# Side-chain mutations in a minibinder against a DUF3298/DUF4163 protein

The target is a DUF3298/DUF4163 domain-containing protein from Caulobacteraceae.

Target sequence: MTSARMIKALLLAAAVAATLSACNRDKDKAAAPASAPATTVTETPASAGAPFTYSDKTPYANVELKLPEAVRGQPDLHVRLYAESVKDLKAFLEGAQADRTEAGGDQGMPAYESLITFDTPVETGKLFSLARSDYEFTGGAHGNTAYTGVLWDKAMKRPVTAAGLLKPGVALSALDGLLCTAVNAEKKKRDPQAETISLNPKDASGWSCPHAADTPIVLAPSTEPGKAGGLVFLVGPYQVGPYAEGSYQVPVPQAAIRSLLAPAYADEFAGAPVMPKG

Starting minibinder, the first reference: MTEEERIRKEMRELNKRKRKIDQIFSENGIDLEKLPGGTDRPELDELMEQLFEYNRELQRLKRELRAL

Modelled complex:
């Protein structure tokens, strides 16, 4: 539809050359404005309320945002996620440059990487949900992934907190036991000999179950169309096991939390969770 | 300094500590991406526990940043 027209093979030629007078004095180590000119592809207003992608490549870091097509139906959320994500990527670029400067301009440092993606769209009558993933590489053996849950009330056009899905006065800690059970079930599914972990921080395994208040939450897809099958807790790498185990995206069925759900949202939940192949 | 700037600076400092640990593992020929749980070398296992704690703290800081 629009991608070829929106990709103006814009290339950064002349601006870099135009700094020749300042850059010709760059035998001095004073300036580091010489990061390569960034090129972003921004869709025109006629094609979307906000772009679906953003990227910037510099000597210090490469950053990218990919928004899913599903946000097209939620234009206020789309604009919010784009602006928030790009702000984060620009701050990551600034941090990468600052780190290089603190290392004395060490040219042996690898370029950092940051990729923001959104997965697992779930839409109900009132709610829209996405799992945000931030992949970041800042040197070392590998990168790491952090999650953020996006919960959106479509009619009110505003975020919903995970606690807001529950009855007034019910804390997220009411979900801790269910979360721990779900984590252990997934660990045993992957390795039947896995040790059971607990909420006790003195667990001899060296791992403890996460608390729901500290764990990103999104809606689970359901066996029933237009409903959420429960909650999915997004447990990142290194939280309940070594990096080789990866992340633990674990479901808590709506049937197990039915009595805790806020009346405003209880009808958004039905059926059983369907976990996408990850 | 804003609260956001403070959080981001703290995250960068933790990432520097992780890089030092990653270098020690690399120098010992250990691929952290494929390591199933431990190294059977007490000094490296202690560093691995520090790495786990740094990653948990980074996750907490990311959540704190999103709450602003």
């Amino acid at each position: 539809m629009t991608s070829a027209r929106m990709i103006k093979a814009l290339l950064l030629a002349a601006a870099v050359a135009a700094t020749l007078s300042a850059c010709n004095r760059d035998k001095d180590k004073a300036a580091a404005p010489a990061s390569a000119p960034a090129t972003t592809v921004t869709e025109t207003p006629a094609s979307a309320g906000a772009p679906f992608t953003y990227s910037d490549k510099t000597p210090y870091a490469n950053v990218e945002l990919k928004l899913p097509e599903a946000v097209r139906g939620q234009p206020d959320l789309h604009v919010r996620l784009y602006a928030e994500s790009v702000k984060d990527l620009k701050a990551f670029l600034e941090g990468a440059q600052a780190d290089r400067t603190e290392a004395g301009g060490d040219q042996g440092m690898p370029a950092y990487e940051s990729l923001i993606t959104f997965d697992t769209p779930v839409e109900t009558g009132k709610l829209f949900s996405l799992a945000r993933s931030d992949y970041e590489f800042t040197g070392g053996a590998h990168g790491n992934t952090a999650y953020t849950g996006v919960l959106w009330d479509k009619a009110m056009k505003r975020p919903v907190t995970a606690a807001g899905l529950l009855k007034p006065g019910v804390a997220l800690s009411a979900l801790d036991g269910l979360l721990c059970t779900a984590v252990n079930a997934e660990k045993k599914k992957r390795d039947p000999q896995a040790e059971t972990i607990s909420l006790n921080p003195k667990d001899a395994s060296g791992w403890s179950c996460p608390h729901a208040a500290d764990t990103p939450i999104v809606l689970a897809p359901s066996t029933e169309p237009g409903k959420a099958g429960g909650l999915v807790f997004l447990v990142g790498p290194y939280q309940v096991g070594p990096y080789a185990e990866g992340s633990y995206q674990v479901p808590v069925p709506q049937a197990a939390i039915r009595s805790l759900l806020a009346p405003a949202y209880a009808d958004e939940f039905a059926g059983a969770p369907v976990m996408p192949k990850g | 300094m804003t609260e956001e700037e403070r959080i981001r600076k703290e995250m960068r400092e933790l990432n520097k500590r992780k890089r030092k640990i990653d270098q020690i593992f690399s120098e010992n020929g250990i691929d952290l991406e494929k390591l199933p749980g431990g190294t059977d070398r007490p000094e490296l296992d202690e560093l691995m526990e520090q790495l786990f704690e740094y990653n948990r703290e980074l996750q907490r800081l990311k959540r704190e940043l999103r709450a602003l």

Every structure and binding outcome here is a computed prediction, with no affinity measurement behind it.

## 1. F52H

F52H leaves predicted binding essentially unchanged. In the binder's second helix, Phe52 rests against the target's Trp207 and Tyr238. Histidine gives up Trp207 but keeps Tyr238, hydrogen-bonds to its backbone and reaches Gln239. The polar gain may offset the lost aromatic contact. The reference stays.

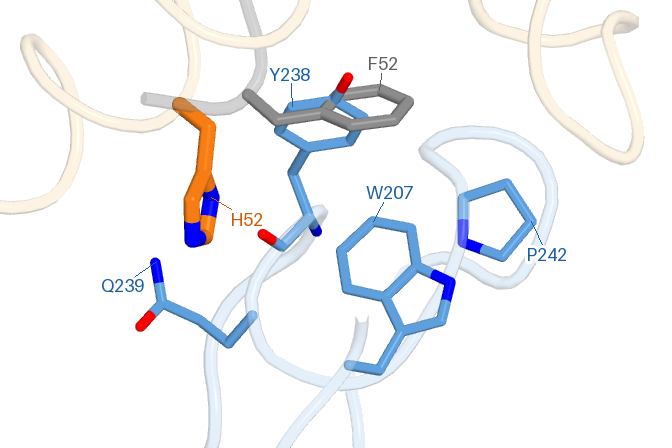
F52H beside target Trp207, Tyr238 and Gln239, with the old side chain gray, the new one orange and target residues blue. Dashes in these pictures mark polar contacts in a single prediction; some don't hold up in repeat predictions, and the text doesn't count them.

## 2. R66E

R66E is predicted to be severely damaging. Near the end of the second helix, Arg66 forms salt bridges with target Asp88 and Asp134, lying against Thr148 and close to the like-charged Arg132. The glutamate candidate cannot be placed on the target with confidence. Repulsion from the aspartates is a likely cause, and the mutation is dropped.

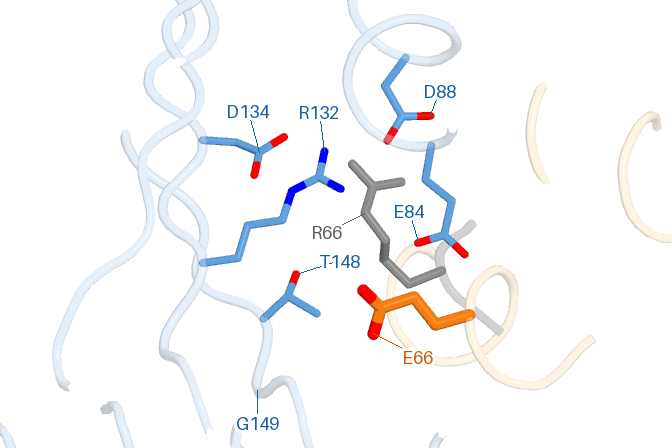
R66E with target Asp88, Arg132, Asp134 and Thr148.

## 3. D22V

Predicted binding is reduced by D22V. Asp22, in the first helix, lies against target Gly140 and Ala141 and hydrogen-bonds to the Ala141 backbone. Valine retains only Gly140, and binder Arg63 also loses its salt bridge to target Asp214. This loop's exposed backbone probably favors a polar partner, so Asp22 stays.

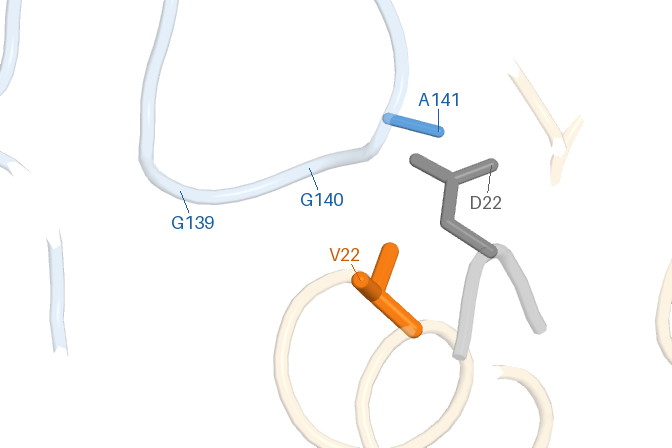
D22V next to target Gly139, Gly140 and Ala141.

## 4. E4L, N15S and R19M

Together, E4L, N15S and R19M sharply reduce predicted binding. All lie in the first helix, where Glu4 pairs with target Lys87 and Asn15 grazes Thr138. Binder Arg19 lies against target Gly139 and hydrogen-bonds to Tyr112 and the Thr138 backbone.

No reliable complex emerges, and the candidate is discarded. Leucine and methionine cannot reproduce the charged side chains' interactions, a plausible explanation, although no single mutation can be blamed.

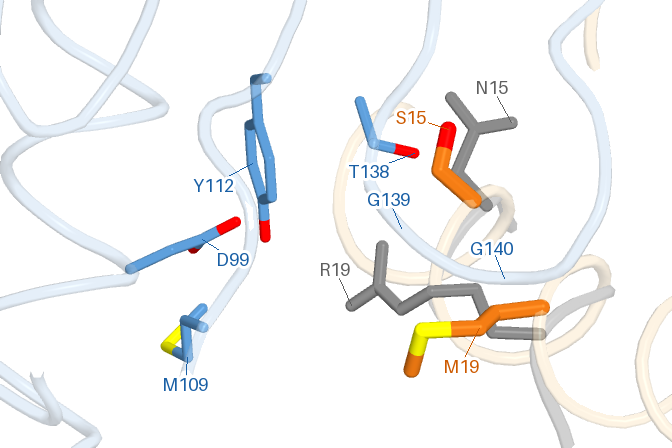
R19M and N15S near target Asp99, Tyr112, Thr138 and Gly139.

## 5. L35I

L35I is predicted to be tolerated. Leu35, in the loop joining the binder's helices, only brushes target Pro242 and Ala244. Isoleucine brushes Ala244 alone, while binder Phe52 gains contact with target Gln239. So marginal a position seems indifferent to this change of branching, and the reference is retained.

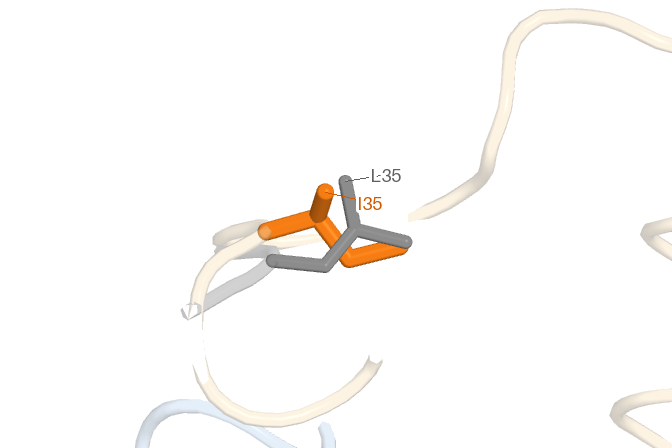
L35I, with no target residue close enough to be drawn.

## 6. K62T

With K62T, predicted binding is improved. Lys62 in the second helix forms salt bridges with target Asp134 and Glu136 and contacts Ala146. Threonine loses the bridges and makes only glancing contact with Ala146.

The contacts do not explain the gain. One possibility is that the bridges fail to repay the cost of desolvating and immobilizing a long, charged side chain. This candidate becomes the reference.

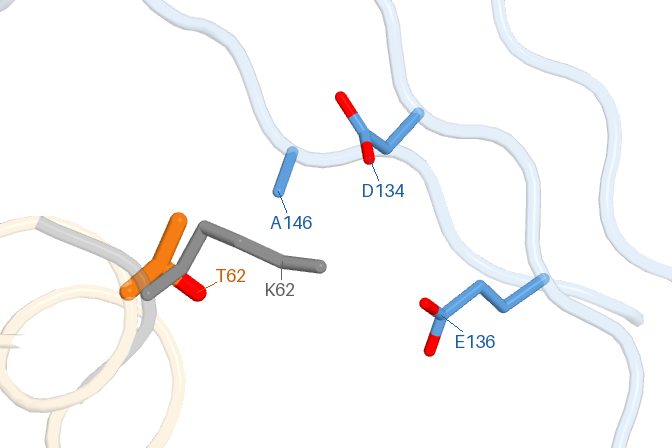
K62T facing target Asp134, Glu136 and Ala146.

## 7. Q23A

Q23A makes little difference to predicted binding. Neither glutamine nor alanine at this first-helix position has lasting contact with the target. Elsewhere, binder Arg12 loses its salt bridge to target Glu102, and binder Glu4 approaches the like-charged Asp88, without evident cost. The mutation is not kept.

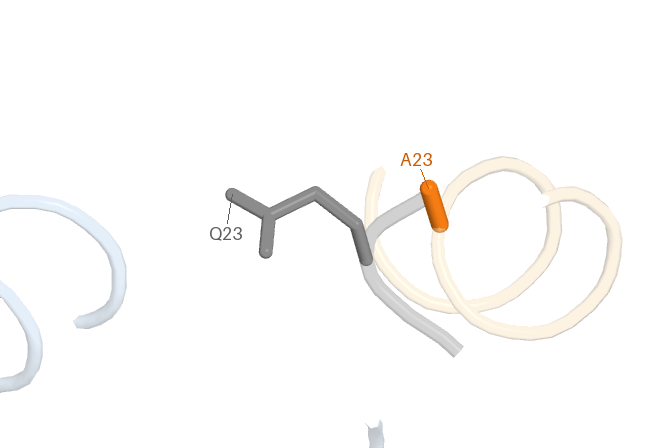
Q23A, with no target residue near enough to appear.

## 8. F52L

Predicted binding is about the same with F52L. Leucine meets target Trp207 and Tyr238 just as phenylalanine does, although binder Asp22 slips away from target Gly140. An aliphatic side chain apparently serves this aromatic patch as well as a ring. The reference is unaltered.

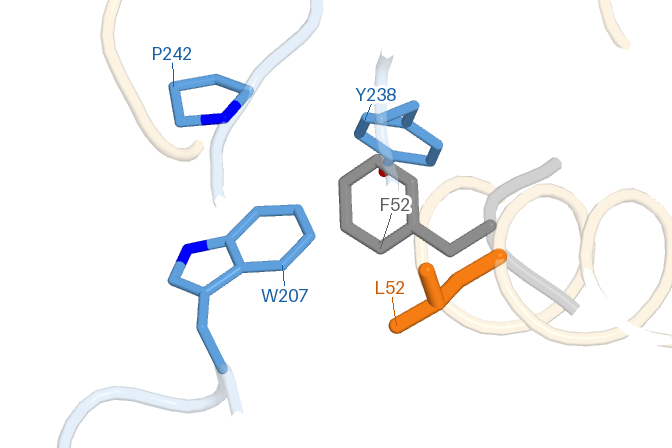
F52L against target Trp207, Tyr238 and Pro242.

## 9. F52V

F52V is predicted to be advantageous. Valine keeps phenylalanine's contact with target Trp207 but loses that with Tyr238, so added contact cannot account for the result. Since histidine and leucine are both neutral, the site may simply accommodate a compact side chain more easily. Val52 enters the reference.

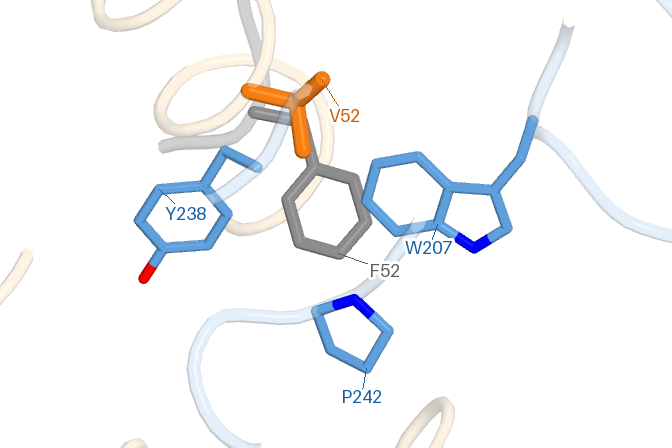
F52V alongside target Trp207, Tyr238 and Pro242.

## 10. E33A and M48Y

The pair E33A and M48Y improves predicted binding. In the binder's loop, alanine gives up the salt bridge from Glu33 to target Lys8 but preserves contact with His142 and Tyr243. In the second helix, Met48 only skims target Tyr238, whereas tyrosine settles against it. Binder Leu32 also gains contact with target Ala141.

Fuller coverage of Tyr238 could explain the gain, as could removing a charge beside aromatic rings. The effects cannot be separated, and both mutations carry forward.

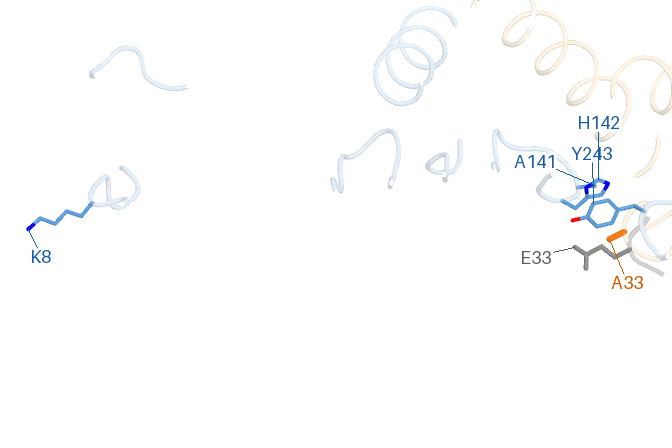
E33A with target Lys8, Ala141, His142 and Tyr243.

## 11. S26A, E49R and R56Q

The combination of S26A, E49R and R56Q is predicted to be tolerated. Position 26 in the first helix and position 49 in the second have no persistent target contact before or after. Binder Arg56 lightly touches target Gly206, Trp207, Tyr238 and Gln239, while glutamine hydrogen-bonds to the Tyr238 backbone. That bond brings no evident net benefit, and the reference stands.

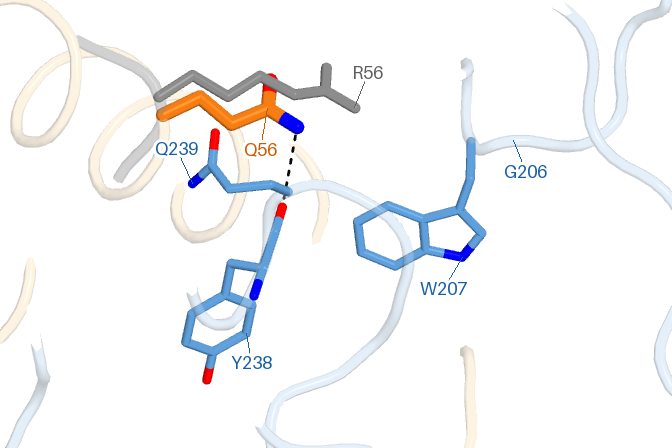
R56Q near target Gly206, Trp207, Tyr238 and Gln239.

## 12. R17K, L51I and R66Q

Predicted binding is improved when R17K, L51I and R66Q are combined. Position 17 in the first helix stays clear of the target, and position 51 in the second contacts target Tyr238 with either side chain.

Gln66 gives up arginine's salt bridges to target Asp88 and Asp134 but still hydrogen-bonds to Thr148 and lies against Thr148 and Arg132. It adds hydrogen bonds to Asp134 and, through its own backbone, to target Arg5. Elsewhere, binder Asn15 and Asn55 gain hydrogen bonds to target Thr138 and Asn144, respectively, while binder Lys16 parts from Asp99 and Ala33 from Tyr243.

A neutral amide may suit this patch of mixed charge, avoiding both arginine's repulsion from Arg132 and glutamate's from the aspartates. Its contribution is not isolated, however, and all three mutations join the reference.

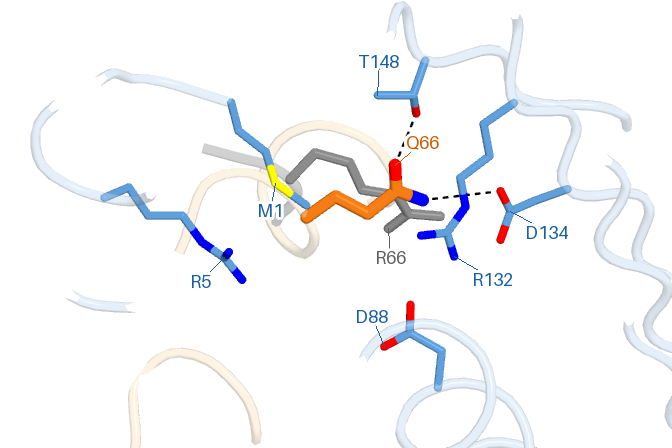
R66Q among target Arg5, Asp88, Arg132, Asp134 and Thr148.

## 13. L32R, R56H and L68Q

L32R, R56H and L68Q are jointly predicted to be highly damaging. In the binder's loop, Arg32 trades leucine's contact with target Ala141 for hydrogen bonds to His142 and Tyr238. In this reference, Arg56 hydrogen-bonds to the backbone of target Tyr238 and Gln239, and histidine keeps only the Tyr238 bond. At the binder's C terminus, glutamine loses leucine's faint touch on target Arg5.

The recently gained hydrogen bonds of binder Asn15 and Asn55 also disappear. New polar contacts in the loop may come at the expense of the fit elsewhere. None of the mutations is adopted.

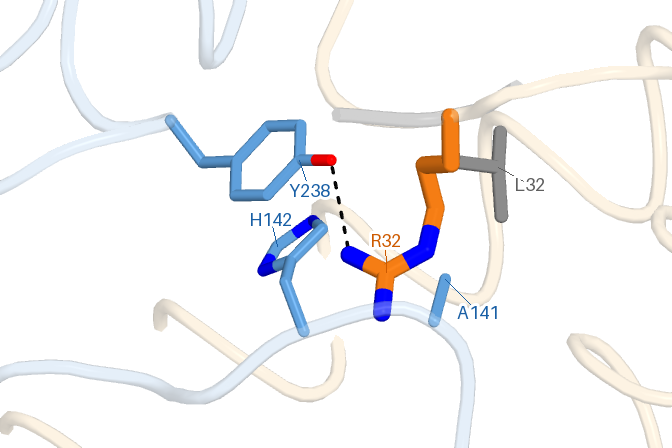
L32R beside target Ala141, His142 and Tyr238.

## 14. L68F

With L68F, predicted binding is effectively unchanged. The terminal leucine grazes target Arg5, and phenylalanine grazes Lys87 instead. Binder Gln66 switches its hydrogen bonding from target Asp134 and Thr148 to Arg132. The terminus seems too peripheral to profit from a ring, so Leu68 remains.

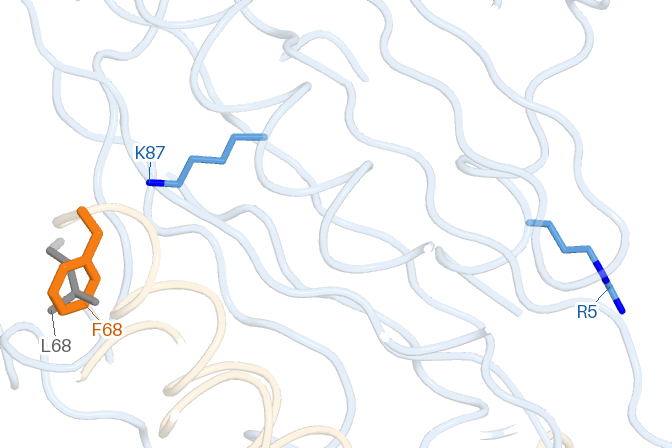
L68F near target Arg5 and Lys87.

## 15. D22W, N55Q and A67E

D22W, N55Q and A67E together reduce predicted binding. Trp22 spreads across target Gly140, Ala141 and His142 but lacks aspartate's hydrogen bond to the Ala141 backbone. In the second helix, Gln55 still contacts target Asn144 and Tyr238, yet the hydrogen bond from its own backbone to Asn144 is gone. Glu67 loses alanine's slight contact with the target's N terminus.

Binder Leu32, Arg63 and Gln66 also shed contacts. Bulkier side chains may disturb a close fit, though their individual roles are unresolved. The reference is kept.

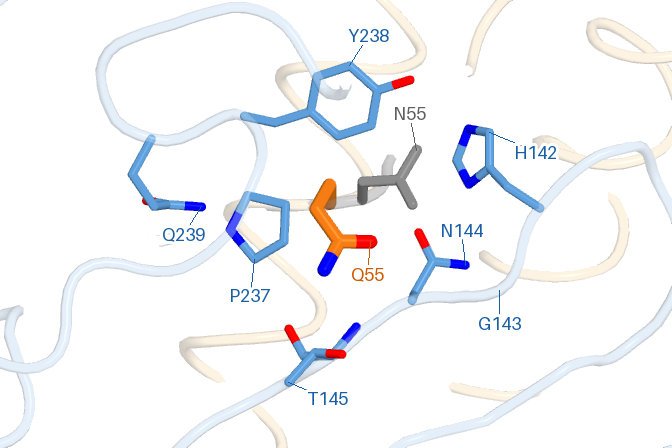
N55Q with target His142, Asn144, Tyr238 and Gln239.

## 16. D22W and L32H

Pairing D22W with L32H greatly reduces predicted binding. Tryptophan covers the target loop from Gly139 to His142, again without the backbone hydrogen bond. His32 leaves target Ala141 and hydrogen-bonds to His142 and Tyr238. Meanwhile, binder Arg12 loses its salt bridge to target Glu102, and binder Asn15 leaves Thr138.

Either mutation could be responsible, but the result fits the earlier losses on replacing Asp22 or making position 32 polar. The candidate is set aside.

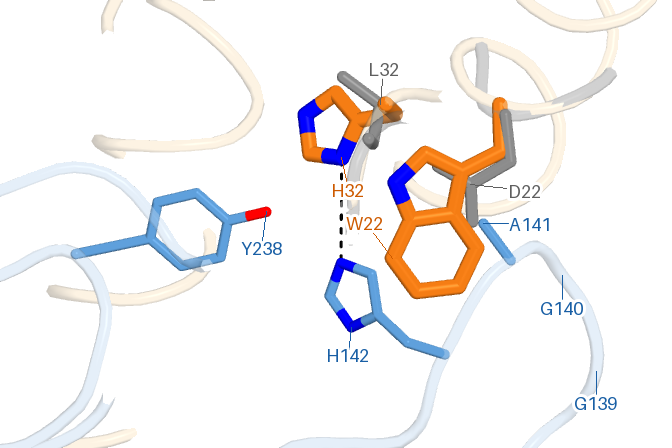
D22W and L32H around target Gly140, Ala141, His142 and Tyr238.

## The resulting design

The best design overall is candidate 12, which carries R17K, E33A, M48Y, L51I, F52V, K62T and R66Q. Its predicted binding is greatly improved over the start, and its interface is modelled with confidence.

Final sequence: MTEEERIRKEMRELNKKKRKIDQIFSENGIDLAKLPGGTDRPELDELYEQIVEYNRELQRLTRELQAL

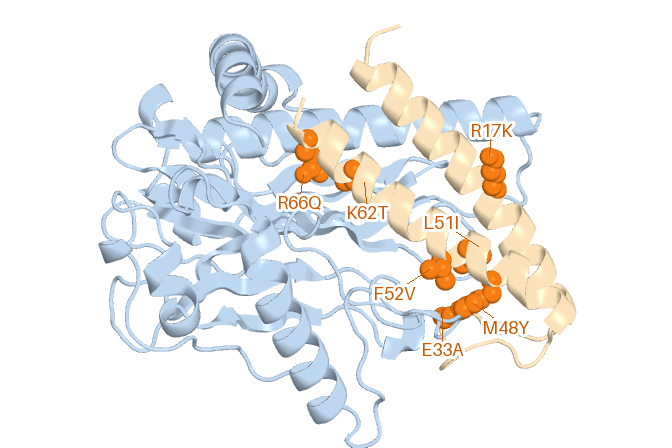
The final complex, with the target pale blue, the binder pale orange and the side chains that differ from the start as orange spheres.

## What the target favors

Along the binder's first helix, the best predicted complex relies on complementary charge. Glu4 meets target Lys87, while Arg8, Arg12, Lys16 and Arg19 engage the acidic surface formed by Asp88, Asp99 and Glu102. Binder Asn15, Arg19 and Asp22 supply hydrogen bonds to the target loop running from Thr138 to Ala141. The predictions favor a small hydrogen-bond acceptor at position 22, followed by nonpolar Leu32 and Ala33 against target Ala141 and His142.

On the second helix, they favor Tyr48, Ile51 and a compact Val52 over the target's aromatic patch, where the final valine touches both Trp207 and Tyr238. Binder Asn55, Arg56, Gln59 and Arg63 provide polar contacts, many involving backbone atoms. Neutral, polar Thr62 and Gln66 suit the strands around target Asp134, even at the cost of salt bridges. The evidence is clearest for Val52 and Thr62, each introduced alone.

The predictions argue against a negative charge at position 66 and a hydrophobic residue at 22. Less certainly, because the mutations come in groups, they disfavor polar replacements for Leu32 and stripping the charges from Glu4 and Arg19 together. The mutations tried at peripheral positions 23, 35 and 68 offer no predicted gain.